# Shaping a minibinder against a GntR-type helix-turn-helix protein

A phenylalanine on one of the target's strands offers an aromatic surface amid charged side chains. The target is an HTH GntR-type domain-containing protein, and the binder is an 86-residue helical miniprotein. All structures and binding effects here are a prediction model's estimates, and none has been measured.

Target sequence: MIEYRIDKRSGVATYMQIIQQTRQALRLGLLVPGDRLPTAREVVEATAVNPNTVLKAYRELEREGLVEAKRGLGTFVRRSLATAQTAPGSPLRLELAAWMDRAHHAGLSREDVDALYGDVREERYPTGEGQF

Starting binder: PPSLEEEFARMSAEEAIAFVERVLKALREGGPSQEAVEISAQFGYLLAEYIEKHDLSEEDREEIMRLFEELYELKEEFRRELRRAQ

Predicted starting complex, target first:
Amino acid sequence: MIEYRIDKRSGVATYMQIIQQTRQALRLGLLVPGDRLPTAREVVEATAVNPNTVLKAYRELEREGLVEAKRGLGTFVRRSLATAQTAPGSPLRLELAAWMDRAHHAGLSREDVDALYGDVREERYPTGEGQF
Amino acid sequence: PPSLEEEFARMSAEEAIAFVERVLKALREGGPSQEAVEISAQFGYLLAEYIEKHDLSEEDREEIMRLFEELYELKEEFRRELRRAQ
């Protein structure tokens, strides 16, 4: 079952954090079509967010066609965002895991890994030019 | 030819139950794999849709709900086993 991790101090609205984490799980193949999302009550118990916030996020995901609510049965994943290259067990995932092991043995903290990854990501996937 | 979703929707409750029981048996014999996770989720969803779209006897609804929960539990077990194998 997906576990949402909410940072109430971030600049990102709580419902958007739920949406972003759901989309990330779909991209990584951690959620597949037919999976059931946690109920609003389960999310509230785990994260202390307002249940209406959870329902707002789920309605937006449904509007995008990614999930579907079925009354009395839950909210179900309808569409994958995964590719073969991002799915569990893929060669690219295995390569990244091996790199993470080496980084850990080299003494990099979580913050060090985040910083290095972000720098390399920006180099290879720069955010748009010409933004005003 | 009609899609699996269309064919499943046209089955009687008895036919749908028997079909998913065979799917469950095959999944258990085959063991954990990413494909097995995906099949388990797919049939779980098909049963949920079946419940929503059909007027079922209480007996049939209870049996289909049991199969739905069995598929979901098996899917989560397979996921845990796949994570441990990594």

The binder's helix 3 crosses that phenylalanine, Phe76, and the target's Lys70, while helix 4 faces the target's Asp35 and Arg36. Each step alters the parent, meaning the best design so far. Swaps always name binder residues.

## Gln42Glu and Ile51Phe

Gln42Glu with Ile51Phe gives a large predicted loss. Position 42 only grazes the target's Pro33 before and after, and the new ring rests on the target's Leu73, as isoleucine did. The added charge or bulk may be unwelcome, but the contacts show no clear cause.

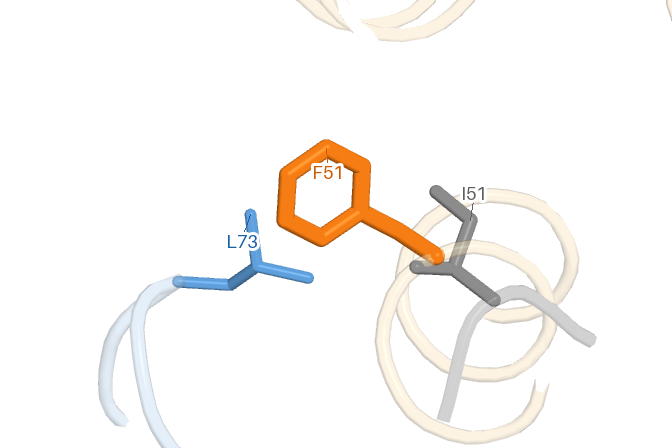
Ile51Phe beside the target's Leu73, with the old side chain gray, the new one orange and target residues blue. Here and below, any dashes link polar atoms that lie close in one sampled model; some don't hold up in repeat predictions, and the text doesn't count them.

## Glu76Tyr and Arg79Tyr

Glu76Tyr and Arg79Tyr are predicted to diminish binding. The tyrosines lie against the target's Met1 and Leu30, but the backbone hydrogen bonds to those residues disappear, as does Arg79's salt bridge to the target's Asp35. Packing seems a poor substitute for these polar links.

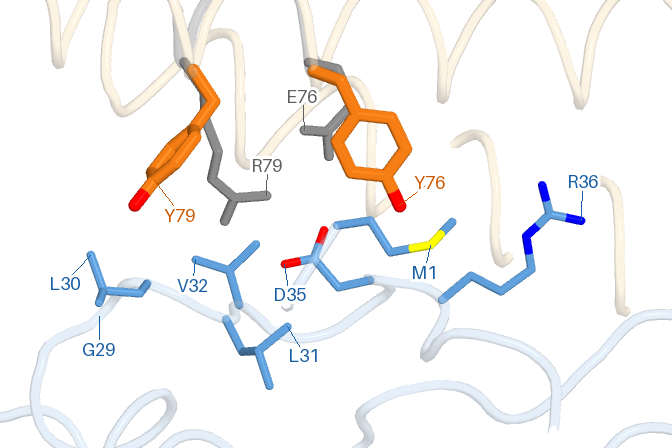
Glu76Tyr and Arg79Tyr near the target's Met1, Leu30 and Asp35.

## Lys75Phe and Glu76Met

With Lys75Phe and Glu76Met, predicted binding is much weaker, and the model cannot place the binder reliably. In the parent, Lys75 pairs with the target's Asp35 and Glu76 hydrogen-bonds to the target's Met1 backbone. Neither hydrophobic replacement can supply those bonds.

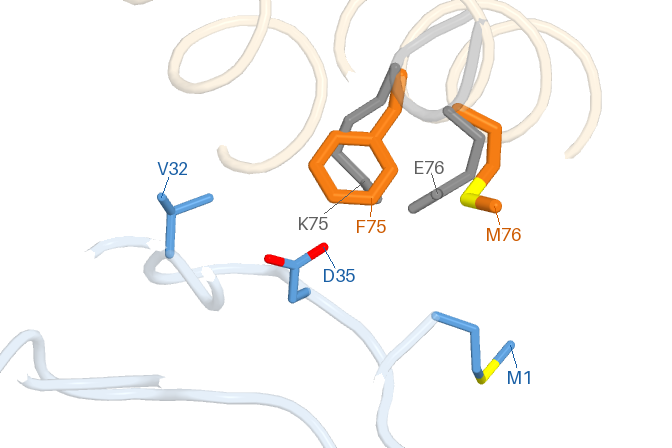
Lys75Phe and Glu76Met, overlaid on the parent's pose, near the target's Met1, Val32 and Asp35.

## Ala41Phe and Tyr45Ala

Ala41Phe plus Tyr45Ala is predicted to be highly damaging, leaving the docking uncertain. Alanine cannot reproduce Tyr45's broad packing, which includes the target's Phe76, or its hydrogen bonds to the target's Glu68 and Arg78. Phenylalanine may also crowd the target's Gly34, where Ala41 sits.

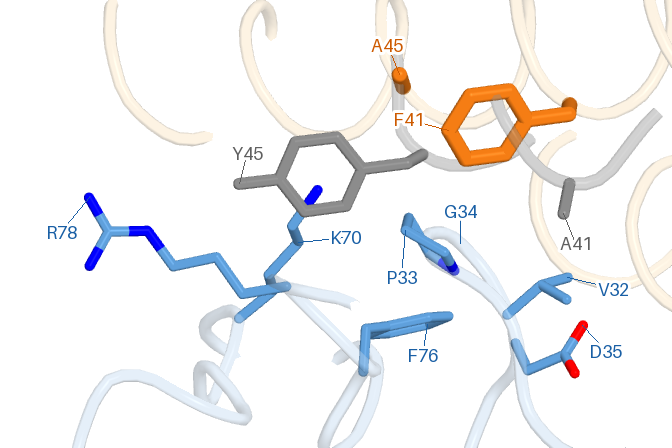
Ala41Phe and Tyr45Ala with the target's Gly34, Lys70, Phe76 and Arg78.

## Glu5Asp and Glu52Asp

Glu5Asp and Glu52Asp bring a steep predicted loss, with no dependable binding mode. In the parent, Glu5 on helix 1 just brushes the target's Arg78, and Glu52 forms a salt bridge with the target's Lys70. Aspartate keeps the charge but may lack the reach.

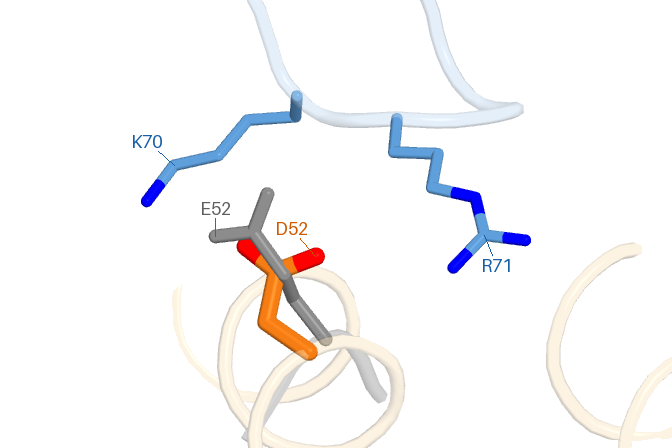
Glu52Asp near the target's Lys70 and Arg71.

## Phe68Leu and Glu69Ile

Phe68Leu and Glu69Ile are predicted to diminish binding sharply, and no convincing complex emerges. The binder's Phe68 had leaned on the target's Arg36 and Phe76, while Glu69 paired with that arginine. Losing the salt bridge is a plausible cause, though the ring goes too.

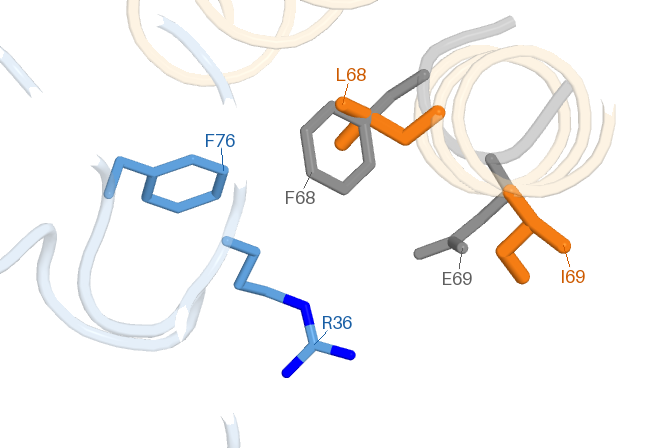
Phe68Leu and Glu69Ile beside the target's Arg36 and Phe76.

## Gln34Asn and Ala41Lys

Predicted binding is far weaker with Gln34Asn and Ala41Lys, and the binder's placement becomes doubtful. Gln34 had only skimmed the target's loops, whereas Ala41 had nestled against the target's Gly34. A long, charged lysine may not fit so near the backbone.

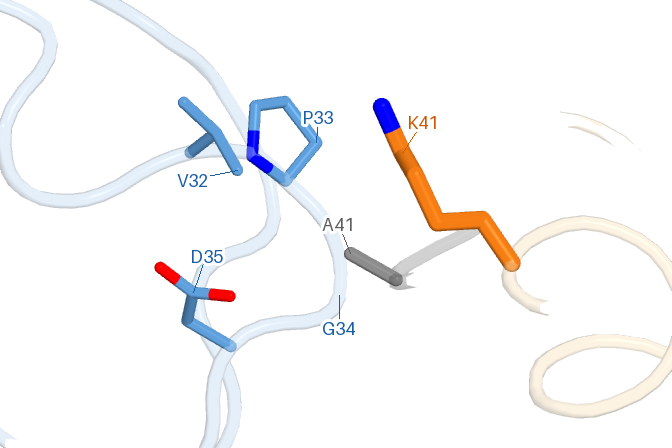
Ala41Lys facing the target's loop from Val32 to Asp35.

## Glu52Arg and Glu69Asp

Glu52Arg with Glu69Asp produces a large predicted loss and an unresolved binding mode. Arginine puts positive charge where Glu52 paired with the target's Lys70, and aspartate shortens the partner of the target's Arg36. Either could be responsible. The starting design remains the parent.

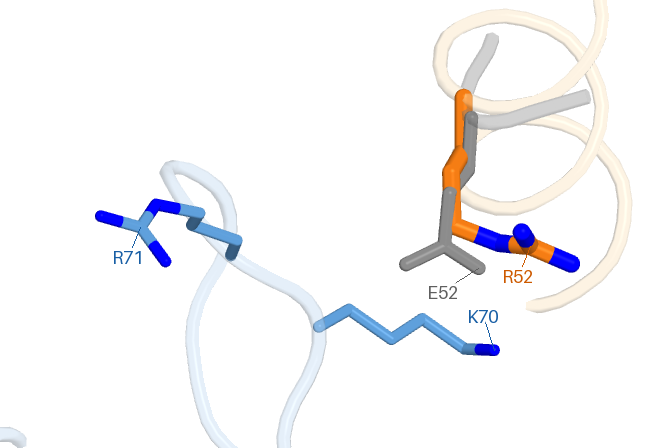
Glu52Arg near the target's Lys70 and Arg71.

## Glu49Asp and Glu81Ala

Glu49Asp and Glu81Ala yield a predicted gain, and both are carried forward. Asp49 keeps the salt bridge to the target's Lys70 while no longer crowding the like-charged target Glu68, which may help. Position 81 makes no lasting target contact. The gain comes despite the binder's Tyr45 losing its hold on the target's Gly34 and its hydrogen bond to Arg78.

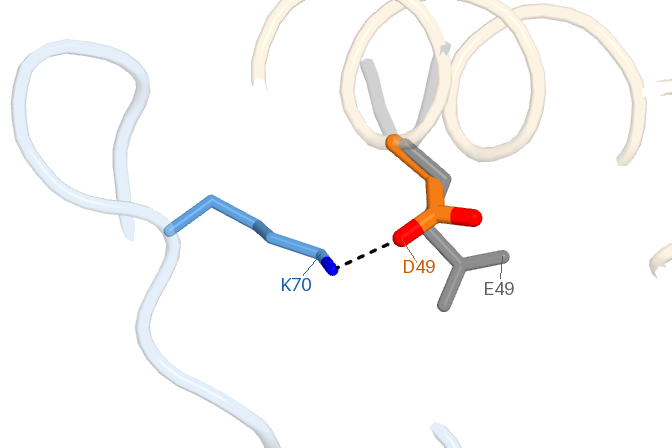
Glu49Asp beside the target's Lys70.

## Leu27Ala and Tyr50His

Leu27Ala and Tyr50His are predicted to be tolerated, and the parent stays. Neither position engages the target steadily, before or after. The binder's Arg79 loses its hydrogen bond to the target's Leu30 backbone at no evident cost.

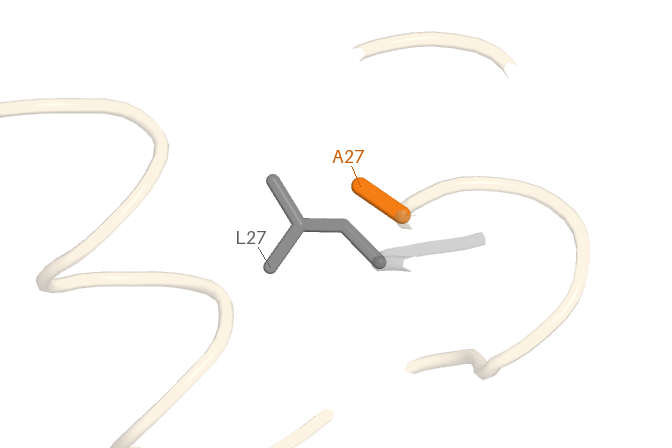
Leu27Ala, with no target residue close enough to draw.

## Phe19Glu and Ser40Leu

Phe19Glu and Ser40Leu leave predicted binding about the same and are not kept. Both lie outside the interface. Elsewhere, the binder's Ala48 picks up the target's Leu73, while the binder's Phe68 slips off the target's Arg36.

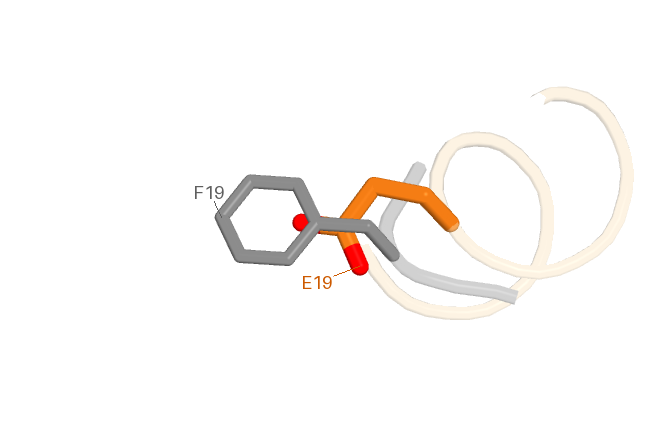
Phe19Glu, with no target residue within drawing range.

## Pro1Ser and Tyr45Trp

Pro1Ser with Tyr45Trp is predicted to be very damaging. Position 1 stays clear of the target. Tryptophan still covers the target's Lys70, Phe76 and Arg78 but lacks tyrosine's hydrogen bonds to Glu68 and Lys70, suggesting that the hydroxyl matters. The binder's Phe68 also leaves the target's Arg36.

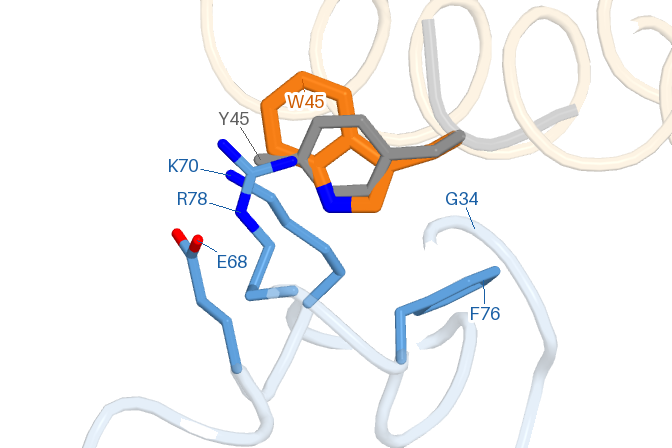
Pro1Ser's companion swap, Tyr45Trp, among the target's Glu68, Lys70, Phe76 and Arg78.

## Val20Ala and Phe68Met

Val20Ala and Phe68Met are predicted to boost binding, and both enter the parent. Position 20 is away from the target, and Met68 only grazes the target's Arg36 and Leu73, giving up the ring's packing. The binder's Tyr45 now presses on the target's Glu68, and the binder's Glu76 on the target's Met1, although some polar links lapse. The flexible methionine may let its neighbours settle differently.

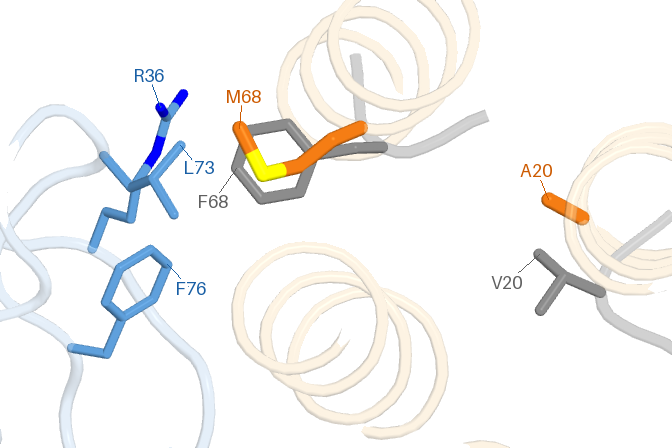
Val20Ala and Phe68Met, with the target's Arg36, Leu73 and Phe76.

## Met65Leu and Tyr72Leu

Met65Leu and Tyr72Leu give a predicted loss. Leu65 scarcely reaches the target's Leu73, on which methionine rested. Tyr72 had hydrogen-bonded to the target's Gly34 backbone and covered Asp35, Arg36 and Phe76, but Leu72 retains only Arg36. Both leucines appear too short.

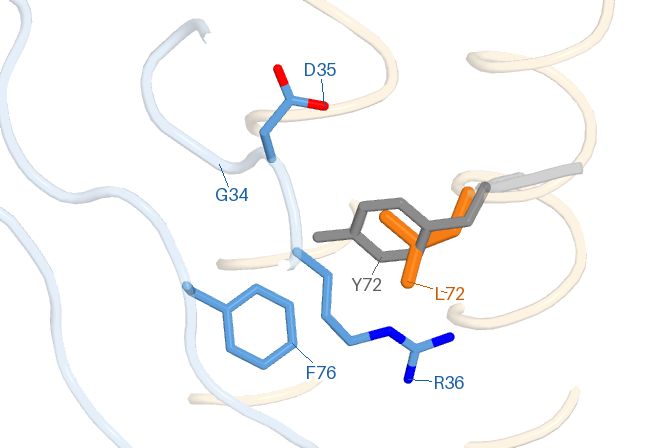
Tyr72Leu beside the target's Gly34, Asp35, Arg36 and Phe76.

## Ala48Val and Met65Phe

Ala48Val and Met65Phe are predicted to diminish binding greatly, with no trustworthy docking. In the parent, Ala48 sits against the target's Phe76 and Met65 against its Leu73. Branched or rigid replacements could overfill these spaces.

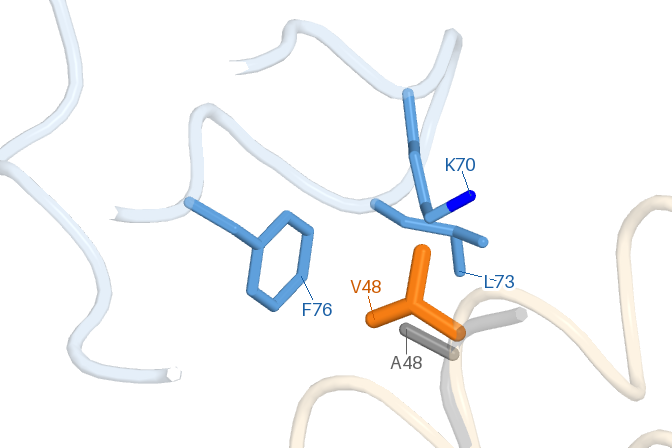
Ala48Val, overlaid on the parent's pose, near the target's Lys70, Leu73 and Phe76.

## Ala20Val and Asp49Glu

Ala20Val and Asp49Glu, which restore two starting residues, are predicted to be neutral, so the parent stands. Val20 makes no steady target contact. Glu49 keeps the bridge to the target's Lys70 and again approaches its Glu68. This weakens the charge-repulsion explanation for the earlier gain and hints that Phe68Met and Glu81Ala matter more, though neither is tested alone.

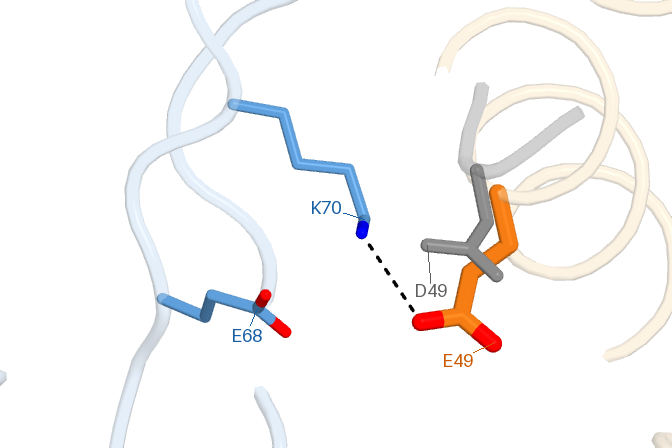
Asp49Glu near the target's Glu68 and Lys70.

## Tyr45Glu and Glu52Gln

Predicted binding is weaker with Tyr45Glu and Glu52Gln. Glu45 forms salt bridges with the target's Lys70 and Arg78, but trades a hydrogen bond to its Glu68 for a like-charge encounter. Gln52 touches the target's Lys70 and Leu73 without a salt bridge. The new ion pairs apparently fail to repay these losses.

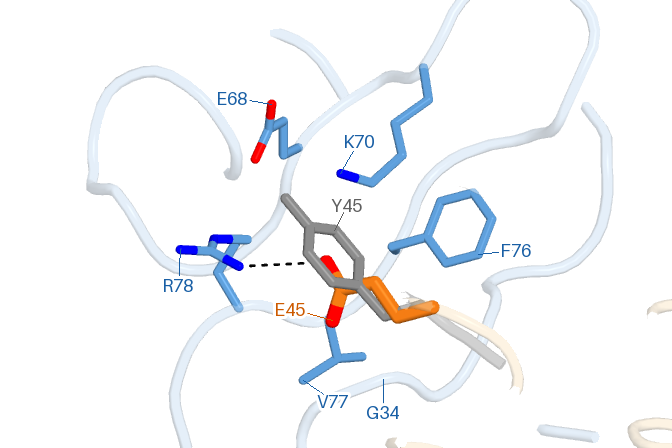
Tyr45Glu among the target's Glu68, Lys70, Phe76 and Arg78.

## The resulting design

The best design carries Val20Ala, Glu49Asp, Phe68Met and Glu81Ala. Its predicted binding is far stronger than the starting binder's, and its interface is modelled with confidence.

Final binder: PPSLEEEFARMSAEEAIAFAERVLKALREGGPSQEAVEISAQFGYLLADYIEKHDLSEEDREEIMRLMEELYELKEEFRRALRRAQ

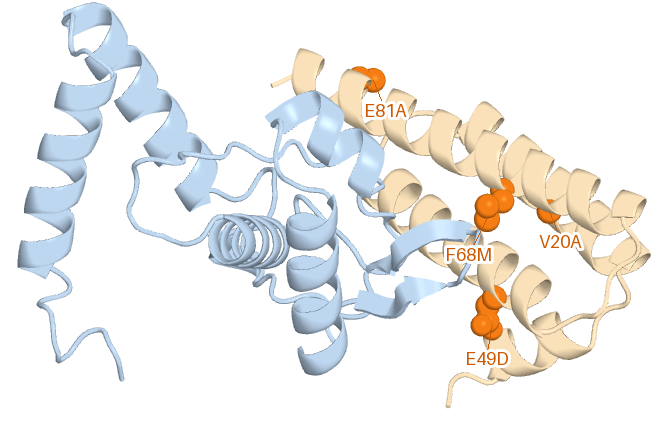
The whole final complex, with the target pale blue, the binder pale orange and side chains that differ from the start as orange spheres.

## What this target wants

Because the swaps come in pairs, single-position preferences are inferences. On helix 3, the predictions favor tyrosine at 45, combining packing on the target's Phe76 with a hydrogen bond to its Glu68. They favor small alanines at 41 and 48, isoleucine at 51, and acids facing the target's Lys70: either aspartate or glutamate at 49, and glutamate at 52.

On helix 4, they favor methionine at 65 against the target's Leu73, methionine at 68, and tyrosine at 72 across the target's Gly34 to Arg36 loop. Glu69 supplies a partner for the target's Arg36, Lys75 and Arg79 pair with its Asp35, and Glu76 bonds to its Met1 backbone.

The predictions argue against enlarging the close-fitting alanines, replacing either interface tyrosine, shortening the acids at 52 and 69, or exchanging helix 4's charged contacts for hydrophobic ones.